Designing a minibinder for a Pseudovibrio DUF2293 protein

How can a small protein cover nonpolar side chains that lie among carboxylates? This site on a DUF2293 domain-containing protein from Pseudovibrio mixes the two, and shielding a charge from water is costly unless a partner compensates. The structures here are models, and every outcome is a prediction drawn from them rather than a measurement.

Target sequence: MATKRQRDMATALATLLPHVPYADAQDIKEMANAHHLRHLPPAISLKLCALTHVRHNYTDYDTLMDEGMDRDAARYCVLPEMLDVLDQWGMLITEDELMTDKGQEPLAPNKSC

Starting binder, 63 residues in two helices: MTLSSAIRWHEHSSGLYRHYVRLFEEAVRAGDREGVEKWERYARILLREVEKFGRAAMALAAQ

This is the structural model for those sequences.
Amino acid sequence: MATKRQRDMATALATLLPHVPYADAQDIKEMANAHHLRHLPPAISLKLCALTHVRHNYTDYDTLMDEGMDRDAARYCVLPEMLDVLDQWGMLITEDELMTDKGQEPLAPNKSC
Amino acid sequence: MTLSSAIRWHEHSSGLYRHYVRLFEEAVRAGDREGVEKWERYARILLREVEKFGRAAMALAAQ
């Protein structure tokens, strides 16, 4: 039997990311269900985790950071890659919203987002 | 990745490359040794991104 949070998470996922591939959806849900994020409304945690997931799995962000770019520079560099993936998945997000997502990042699994 | 996306990513990376080259040149003129090292590194990283997206655009245009 699904919990209220599990049902709310499923509803939020379908609303926020209507075209996300199944495997990515499962990874994002798992991340958003982490203990340190359970105080957040499901839609908020899913949005934050989707951004984190795309940045680390569908852009060069980690490579740029490993090569010595600071976080803000690397985040700006990969912005078009992020926007293209999120648009394909149906997320309604603007460039400005992506650049102002400070202090709302999930702390695990990656605090350098 | 579509051709239009690859072109857009190439244009974005090219703009950043030129920006970091300008910062590098300013650092040289100012004698800012720490900045010279940093901006040269950033420019080198972005040049690889420019080349990557340029090759992707050419490959997609050939399809």
């Amino acid at each position: 039997m699904a919990t209220k949070r599990q049902r709310d998470m499923a509803t939020a996922l379908a609303t926020l990311l209507p075209h996300v591939p199944y495997a990515d959806a499962q990874d994002i849900k798992e991340m958003a269900n982490a203990h340190h994020l359970r105080h957040l409304p499901p839609a908020i945690s899913l949005k934050l985790c989707a951004l984190t997931h795309v940045r680390h799995n569908y852009t060069d962000y980690d490579t740029l950071m490993d090569e010595g770019m600071d976080r803000d520079a690397a985040r700006y560099c990969v912005l078009p890659e992020m926007l293209d993936v999120l648009d394909q998945w149906g997320m309604l997000i603007t460039e400005d919203e992506l650049m102002t997502d400070k202090g709302q990042e999930p702390l695990a699994p990656n605090k350098s987002c | 990745m579509t051709l239009s996306s690859a072109i857009r990513w190439h244009e974005h990376s090219s703009g950043l490359y030129r920006h970091y080259v300008r910062l590098f040149e300013e650092a040289v003129r100012a004698g800012d040794r720490e900045g010279v090292e940093k901006w040269e590194r950033y420019a080198r990283i972005l040049l690889r991104e420019v080349e990557k997206f340029g090759r992707a655009a050419m490959a997609l245009a050939a399809q």

Each variant is made from the incumbent, the best design up to that point, and compared with it. Mutations always refer to the binder.

What does L16D, in helix 1, do to binding?

Result: Predicted affinity is about the same, and the incumbent stays. Leucine rests against target Y76 and C77, which aspartate only grazes. Binder H12 loses its hydrogen bond to the C77 backbone, while binder Y42 and I45 gain packing against target A73 and G68, respectively, perhaps compensating.

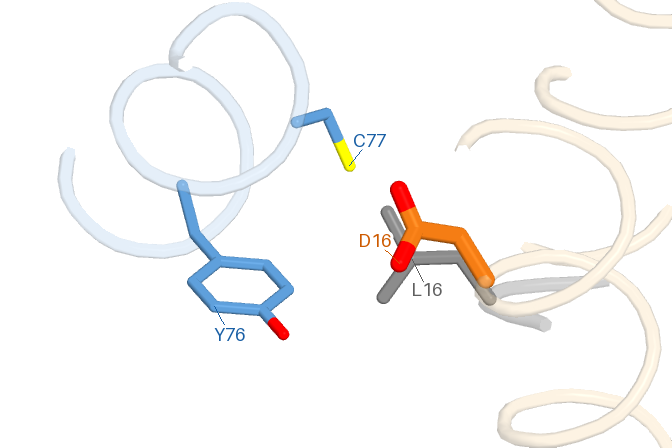
L16D beside target Y76 and C77, with the old side chain gray, the new one orange and target residues blue. Here and below, any dashes link polar atoms that lie close in one sampled model; the text goes by what most predictions agree on, which may be fewer bonds.

What happens when R8Y in helix 1 joins R41E in helix 2?

Result: Predicted affinity decreases, so both are dropped. R8 forms a salt bridge with target D84, and R41 hydrogen-bonds to the target G68 backbone. The variant cannot be placed reliably. Removing positive charge near an acidic surface may be responsible, but neither mutation can be singled out.

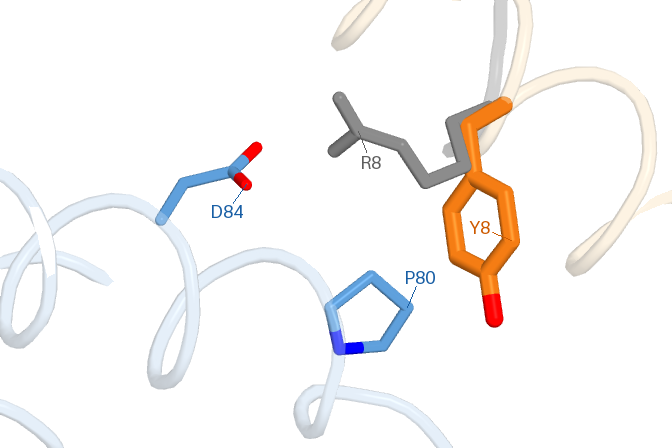
R8Y near target P80 and D84, overlaid on the earlier design's pose.

How does H12V, in helix 1, fare?

Result: The incumbent holds, as predicted affinity decreases. Histidine hydrogen-bonds to the backbone of target Y76 and C77 and lies against those residues and P80. Valine's side chain cannot hydrogen-bond, a plausible cause, though the variant's pose is too uncertain to confirm it.

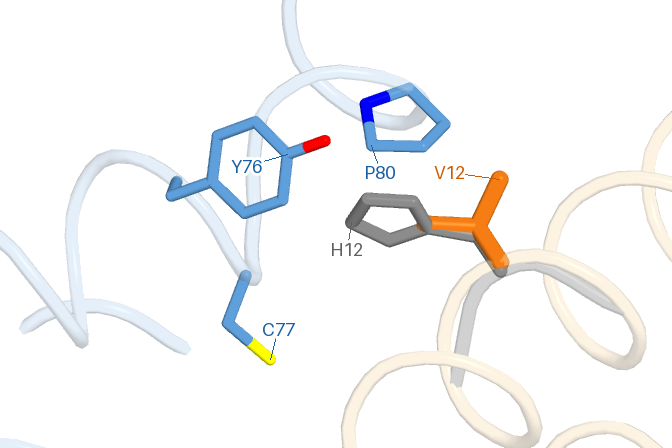
H12V near target Y76, C77 and P80, overlaid on the earlier design's pose.

What follows from shortening a helix 1 side chain with E25D?

Result: Predicted affinity increases, and this variant becomes the incumbent. Neither residue makes lasting contact with the target, so the contacts leave the gain unexplained.

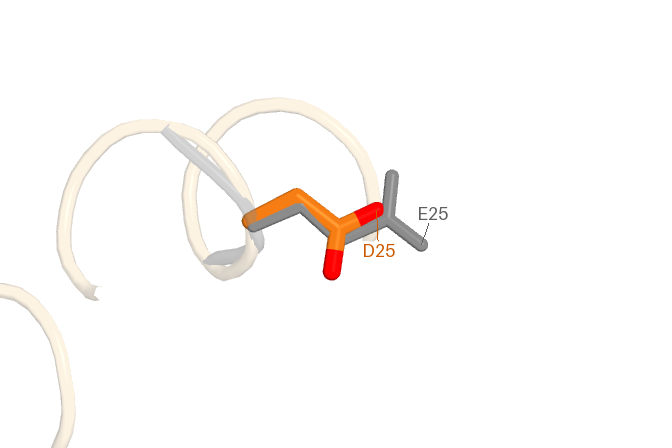
E25D, with no target residue close enough to draw.

What does the charge reversal E49R do in helix 2?

Result: A large increase in predicted affinity makes this the new incumbent. Glutamate lies against target D60 and L64, with its negative charge close to D60 and E81. Arginine forms salt bridges with those acids and packs against L64 and C77. Replacing repulsion with a well-fitted attraction probably contributes to the gain.

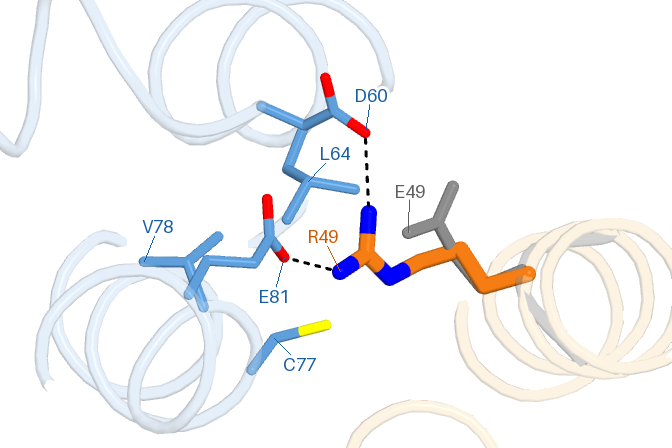
E49R among target D60, L64, C77, V78 and E81, with the old binder overlaid on the new pose.

How does the neighboring mutation R48K compare?

Result: Predicted affinity hardly moves, and R48 stays. Lysine keeps arginine's salt bridge to target E67, suggesting that either positive group serves here.

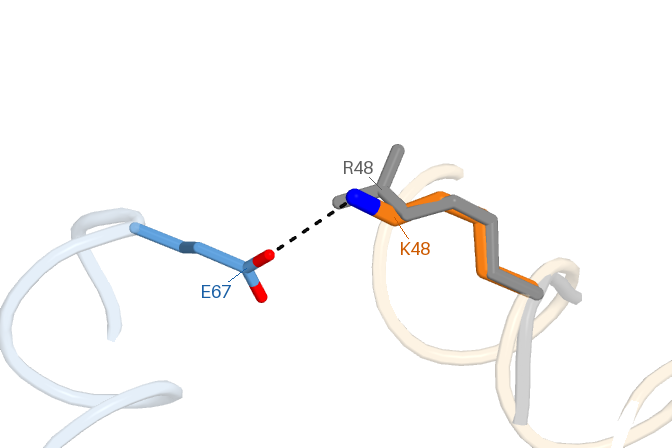
R48K beside target E67.

What is the effect of Y42S, in helix 2?

Result: Predicted affinity decreases sharply, and the mutation is discarded. Tyrosine covers target M69 and A73 and hydrogen-bonds to both the side chain and backbone of D70. Serine keeps only the backbone bond. Binder Y20 trades M69 for D70 and A73, and binder R41 meets G68, but these apparently cannot replace the ring.

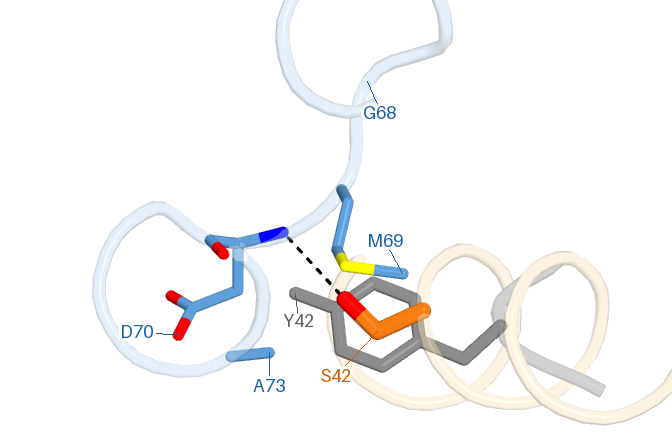
Y42S near target G68, M69, D70 and A73.

What do S13N in helix 1 and K52R in helix 2 do together?

Result: Predicted affinity increases, and both enter the incumbent. N13 brushes target C77, whereas serine has no persistent contact. R52 preserves lysine's salt bridge to target D60. These small differences do not clearly explain the gain or show which mutation supplies it.

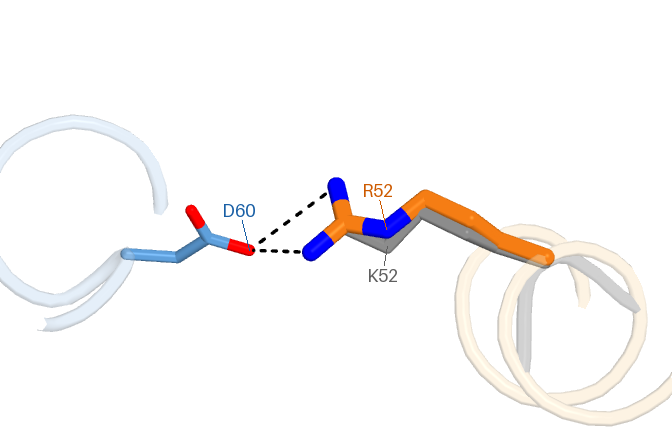
K52R beside target D60.

What comes of the aromatic swap W9F in helix 1?

Result: Predicted affinity holds steady, so W9 remains. Both rings lie against target P80, E81 and D84, but phenylalanine lacks tryptophan's hydrogen bond to D84. Binder S5 also loses its D84 bond, and R49 leaves target L64, while binder F53 reaches E81. Ring packing seems to matter more than the hydrogen bond.

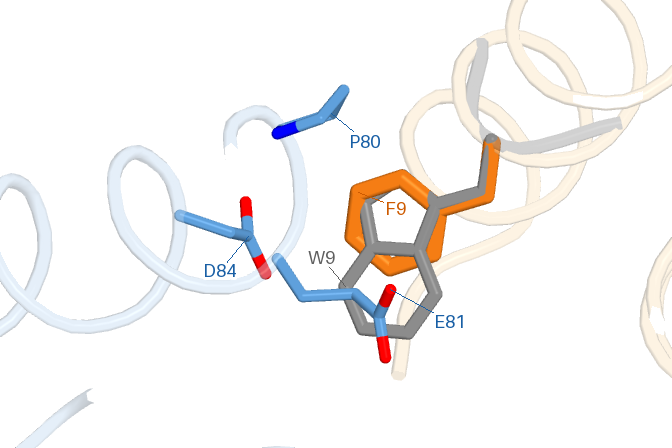
W9F near target P80, E81 and D84, with the old binder overlaid on the new pose.

What does the charge reversal E51R do in helix 2?

Result: There is no appreciable change in predicted affinity, and the incumbent stands. Neither side chain engages the target consistently, so added positive charge appears to need a partner.

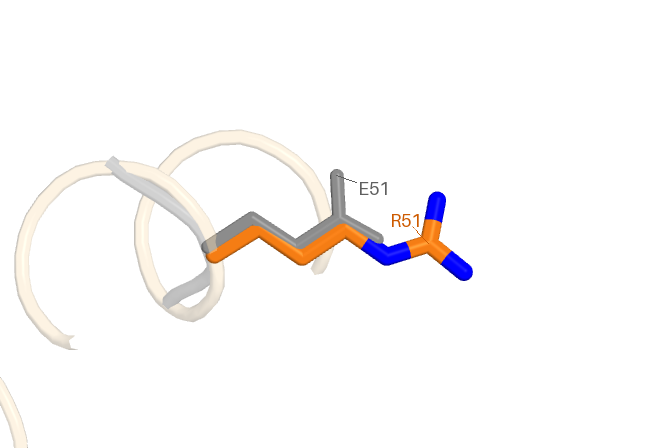
E51R, with no target residue close enough to draw.

How does W9F fare alongside E26R, also in helix 1?

Result: The pair leaves predicted affinity level and is not kept. F9 again retains the packing without the hydrogen bond, and position 26 stays clear of the target. Binder R49 gains a hydrogen bond to the target C77 backbone and F53 meets E81, while the R49 contact with target L64 and the Y42 contact with A73 lapse.

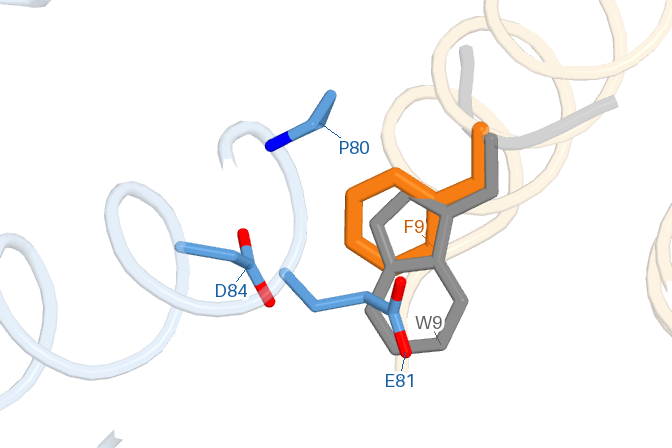
W9F near target P80, E81 and D84.

What about M58Q, near the end of helix 2?

Result: The incumbent remains, with predicted affinity essentially unchanged. Neither methionine nor the more polar glutamine has a stable target contact.

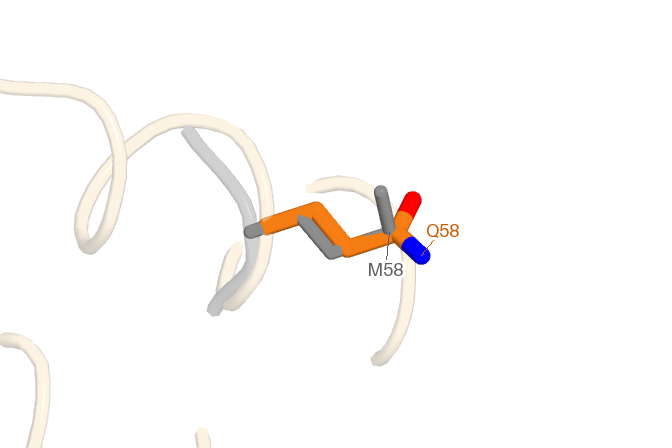
M58Q, with no target residue close enough to draw.

What happens with H12D in helix 1?

Result: A large decrease in predicted affinity rules it out. Histidine's hydrogen bonds to the target Y76 and C77 backbone vanish, along with its packing, leaving aspartate just skimming P80. Binder W9 loses its D84 hydrogen bond, and R49 its L64 contact. Like valine, aspartate has neither a ring nor a side-chain hydrogen-bond donor, and its charge may add repulsion.

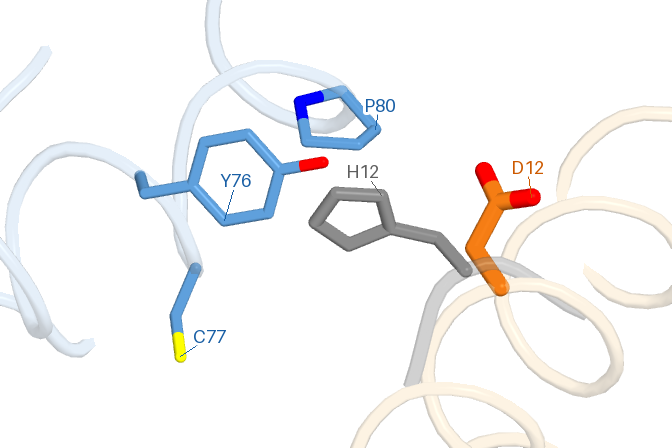
H12D near target Y76, C77 and P80.

What does E26R do alone?

Result: Predicted affinity stays much the same, and E26 is retained. Neither residue holds a target contact, consistent with the variant that pairs it with W9F.

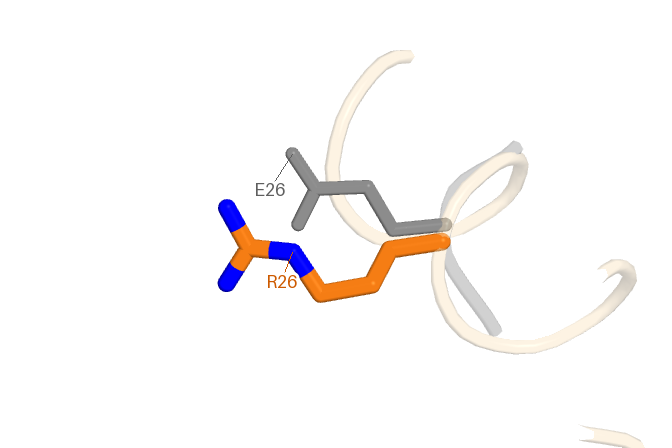
E26R, with no target residue close enough to draw.

How does L16S, in helix 1, compare?

Result: Little happens to predicted affinity, so leucine stays. Its packing against target Y76 and C77 dwindles to a light touch on Y76. Binder H12 gains contact with C77 as binder L46 loses it. With aspartate also tolerated, leucine here looks dispensable.

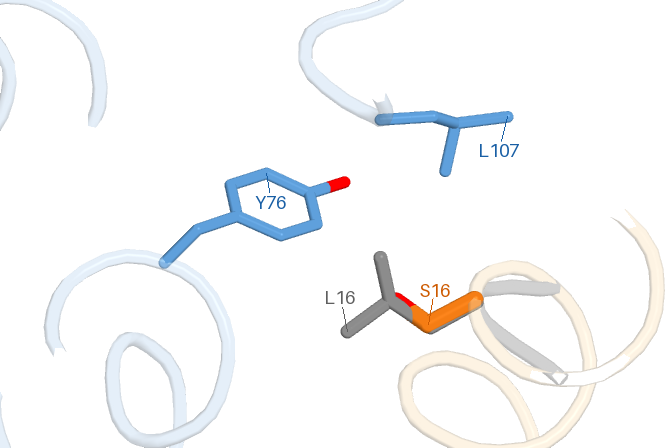
L16S near target Y76 and L107, with the old binder overlaid on the new pose.

What follows from Y20P, within helix 1?

Result: Predicted affinity decreases, and Y20 is kept. Tyrosine leans on target M69, while proline makes no lasting contact. Binder K38 also loses its salt bridge to target D70, and L46 its packing against C77. Proline lacks the backbone NH that helices use, so distortion may contribute.

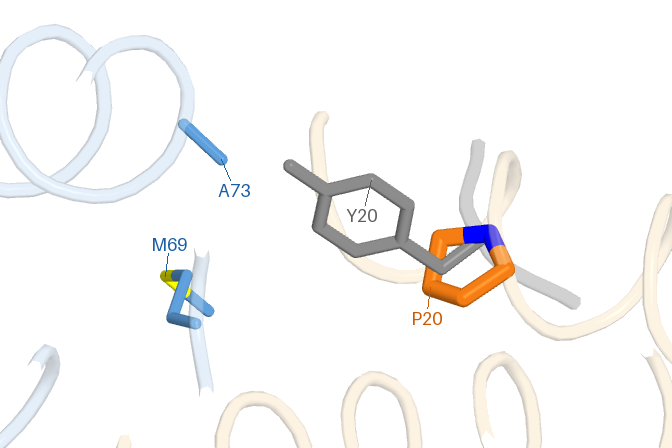
Y20P near target M69 and A73.

What happens when W9F accompanies L46Q in helix 2?

Result: Predicted affinity is comparable, and neither is adopted. F9 again packs without hydrogen-bonding to target D84. Glutamine only skims target M69 and C77, where leucine sits snugly. Binder S5, Y20 and Y42 lose contact with target D84, M69 and A73, respectively. A new salt bridge from R52 and packing from F53, both to target E81, may compensate.

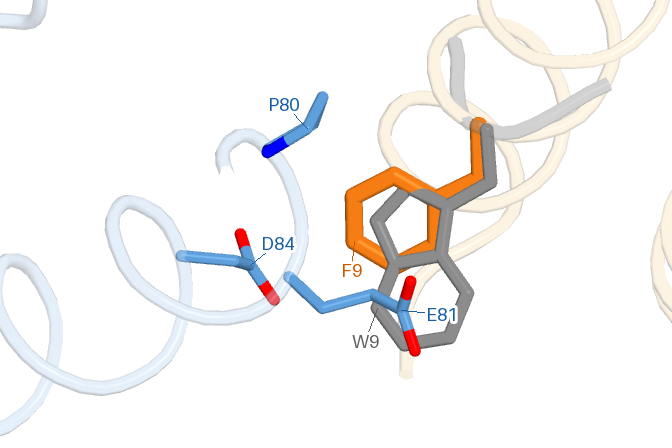
W9F beside target P80, E81 and D84.

What does the charge-preserving R49K do in helix 2?

Result: Predicted affinity decreases steeply, so arginine stays. Lysine retains the salt bridges to target D60 and E81 and the C77 packing, but misses L64, and binder Y42 leaves A73. Other variants lose those contacts harmlessly, so they do not fully explain the drop. Arginine's broad, flat guanidinium group may fit between the acids better.

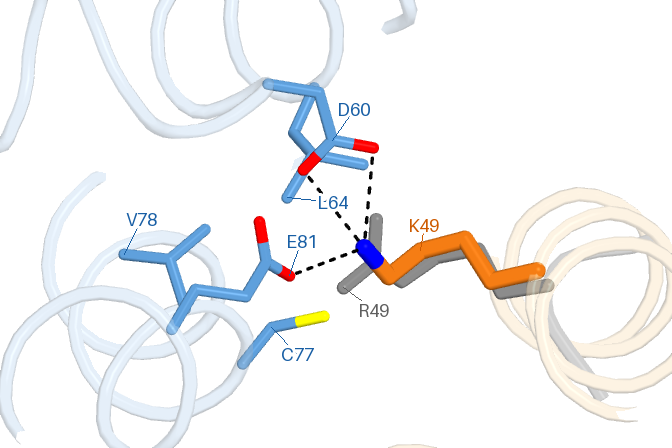
R49K among target D60, L64, C77, V78 and E81.

What is the effect of Y42M, in helix 2?

Result: The incumbent stands, because predicted affinity decreases. Methionine still rests on target M69 but loses A73 and the hydrogen bonds to D70. Binder Y20 leaves M69, and H12 replaces L46 against target C77. Together with serine, this suggests that the position needs both bulk and hydrogen bonding.

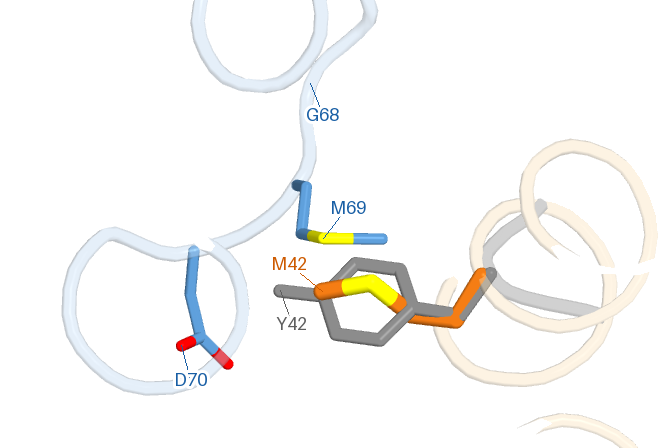
Y42M near target G68, M69 and D70, with the old binder overlaid on the new pose.

The best design overall carries S13N, E25D, E49R and K52R. Its predicted affinity is far above that of the start, and its interface is modelled with confidence.

Final sequence: MTLSSAIRWHEHNSGLYRHYVRLFDEAVRAGDREGVEKWERYARILLRRVERFGRAAMALAAQ

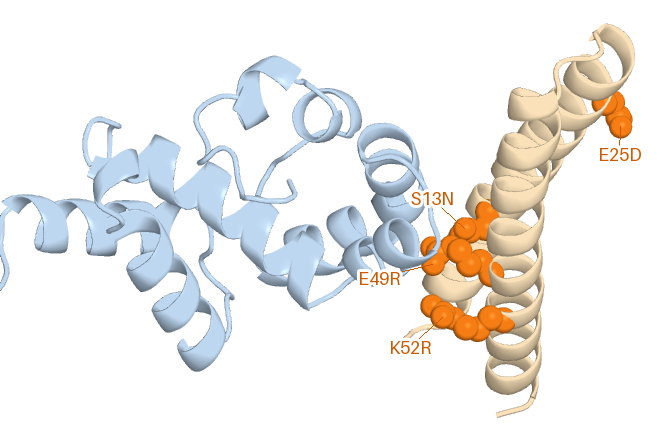
The final complex, with the target pale blue, the binder pale orange and side chains that differ from the start as orange spheres.

What does this target want from a binder? The predictions favor arginine specifically at binder position 49, bridging target D60 and E81. They favor histidine at 12, bonding to the Y76 and C77 backbone, and tyrosine at 42, covering M69 and A73 while bonding to D70. Around these, binder R8, K38, R48 and R52 pair with target D84, D70, E67 and D60, respectively, and lysine serves equally at 48. Either tryptophan or phenylalanine suits position 9, while 16 tolerates small polar residues, and 46 accepts glutamine alongside F9.

The predictions argue against acids at 12 or 49, valine at 12, lysine at 49, serine or methionine at 42, proline at 20, and R8Y combined with R41E. They favor positive charge shaped to meet the target's carboxylates, with no evident benefit from adding it away from the interface.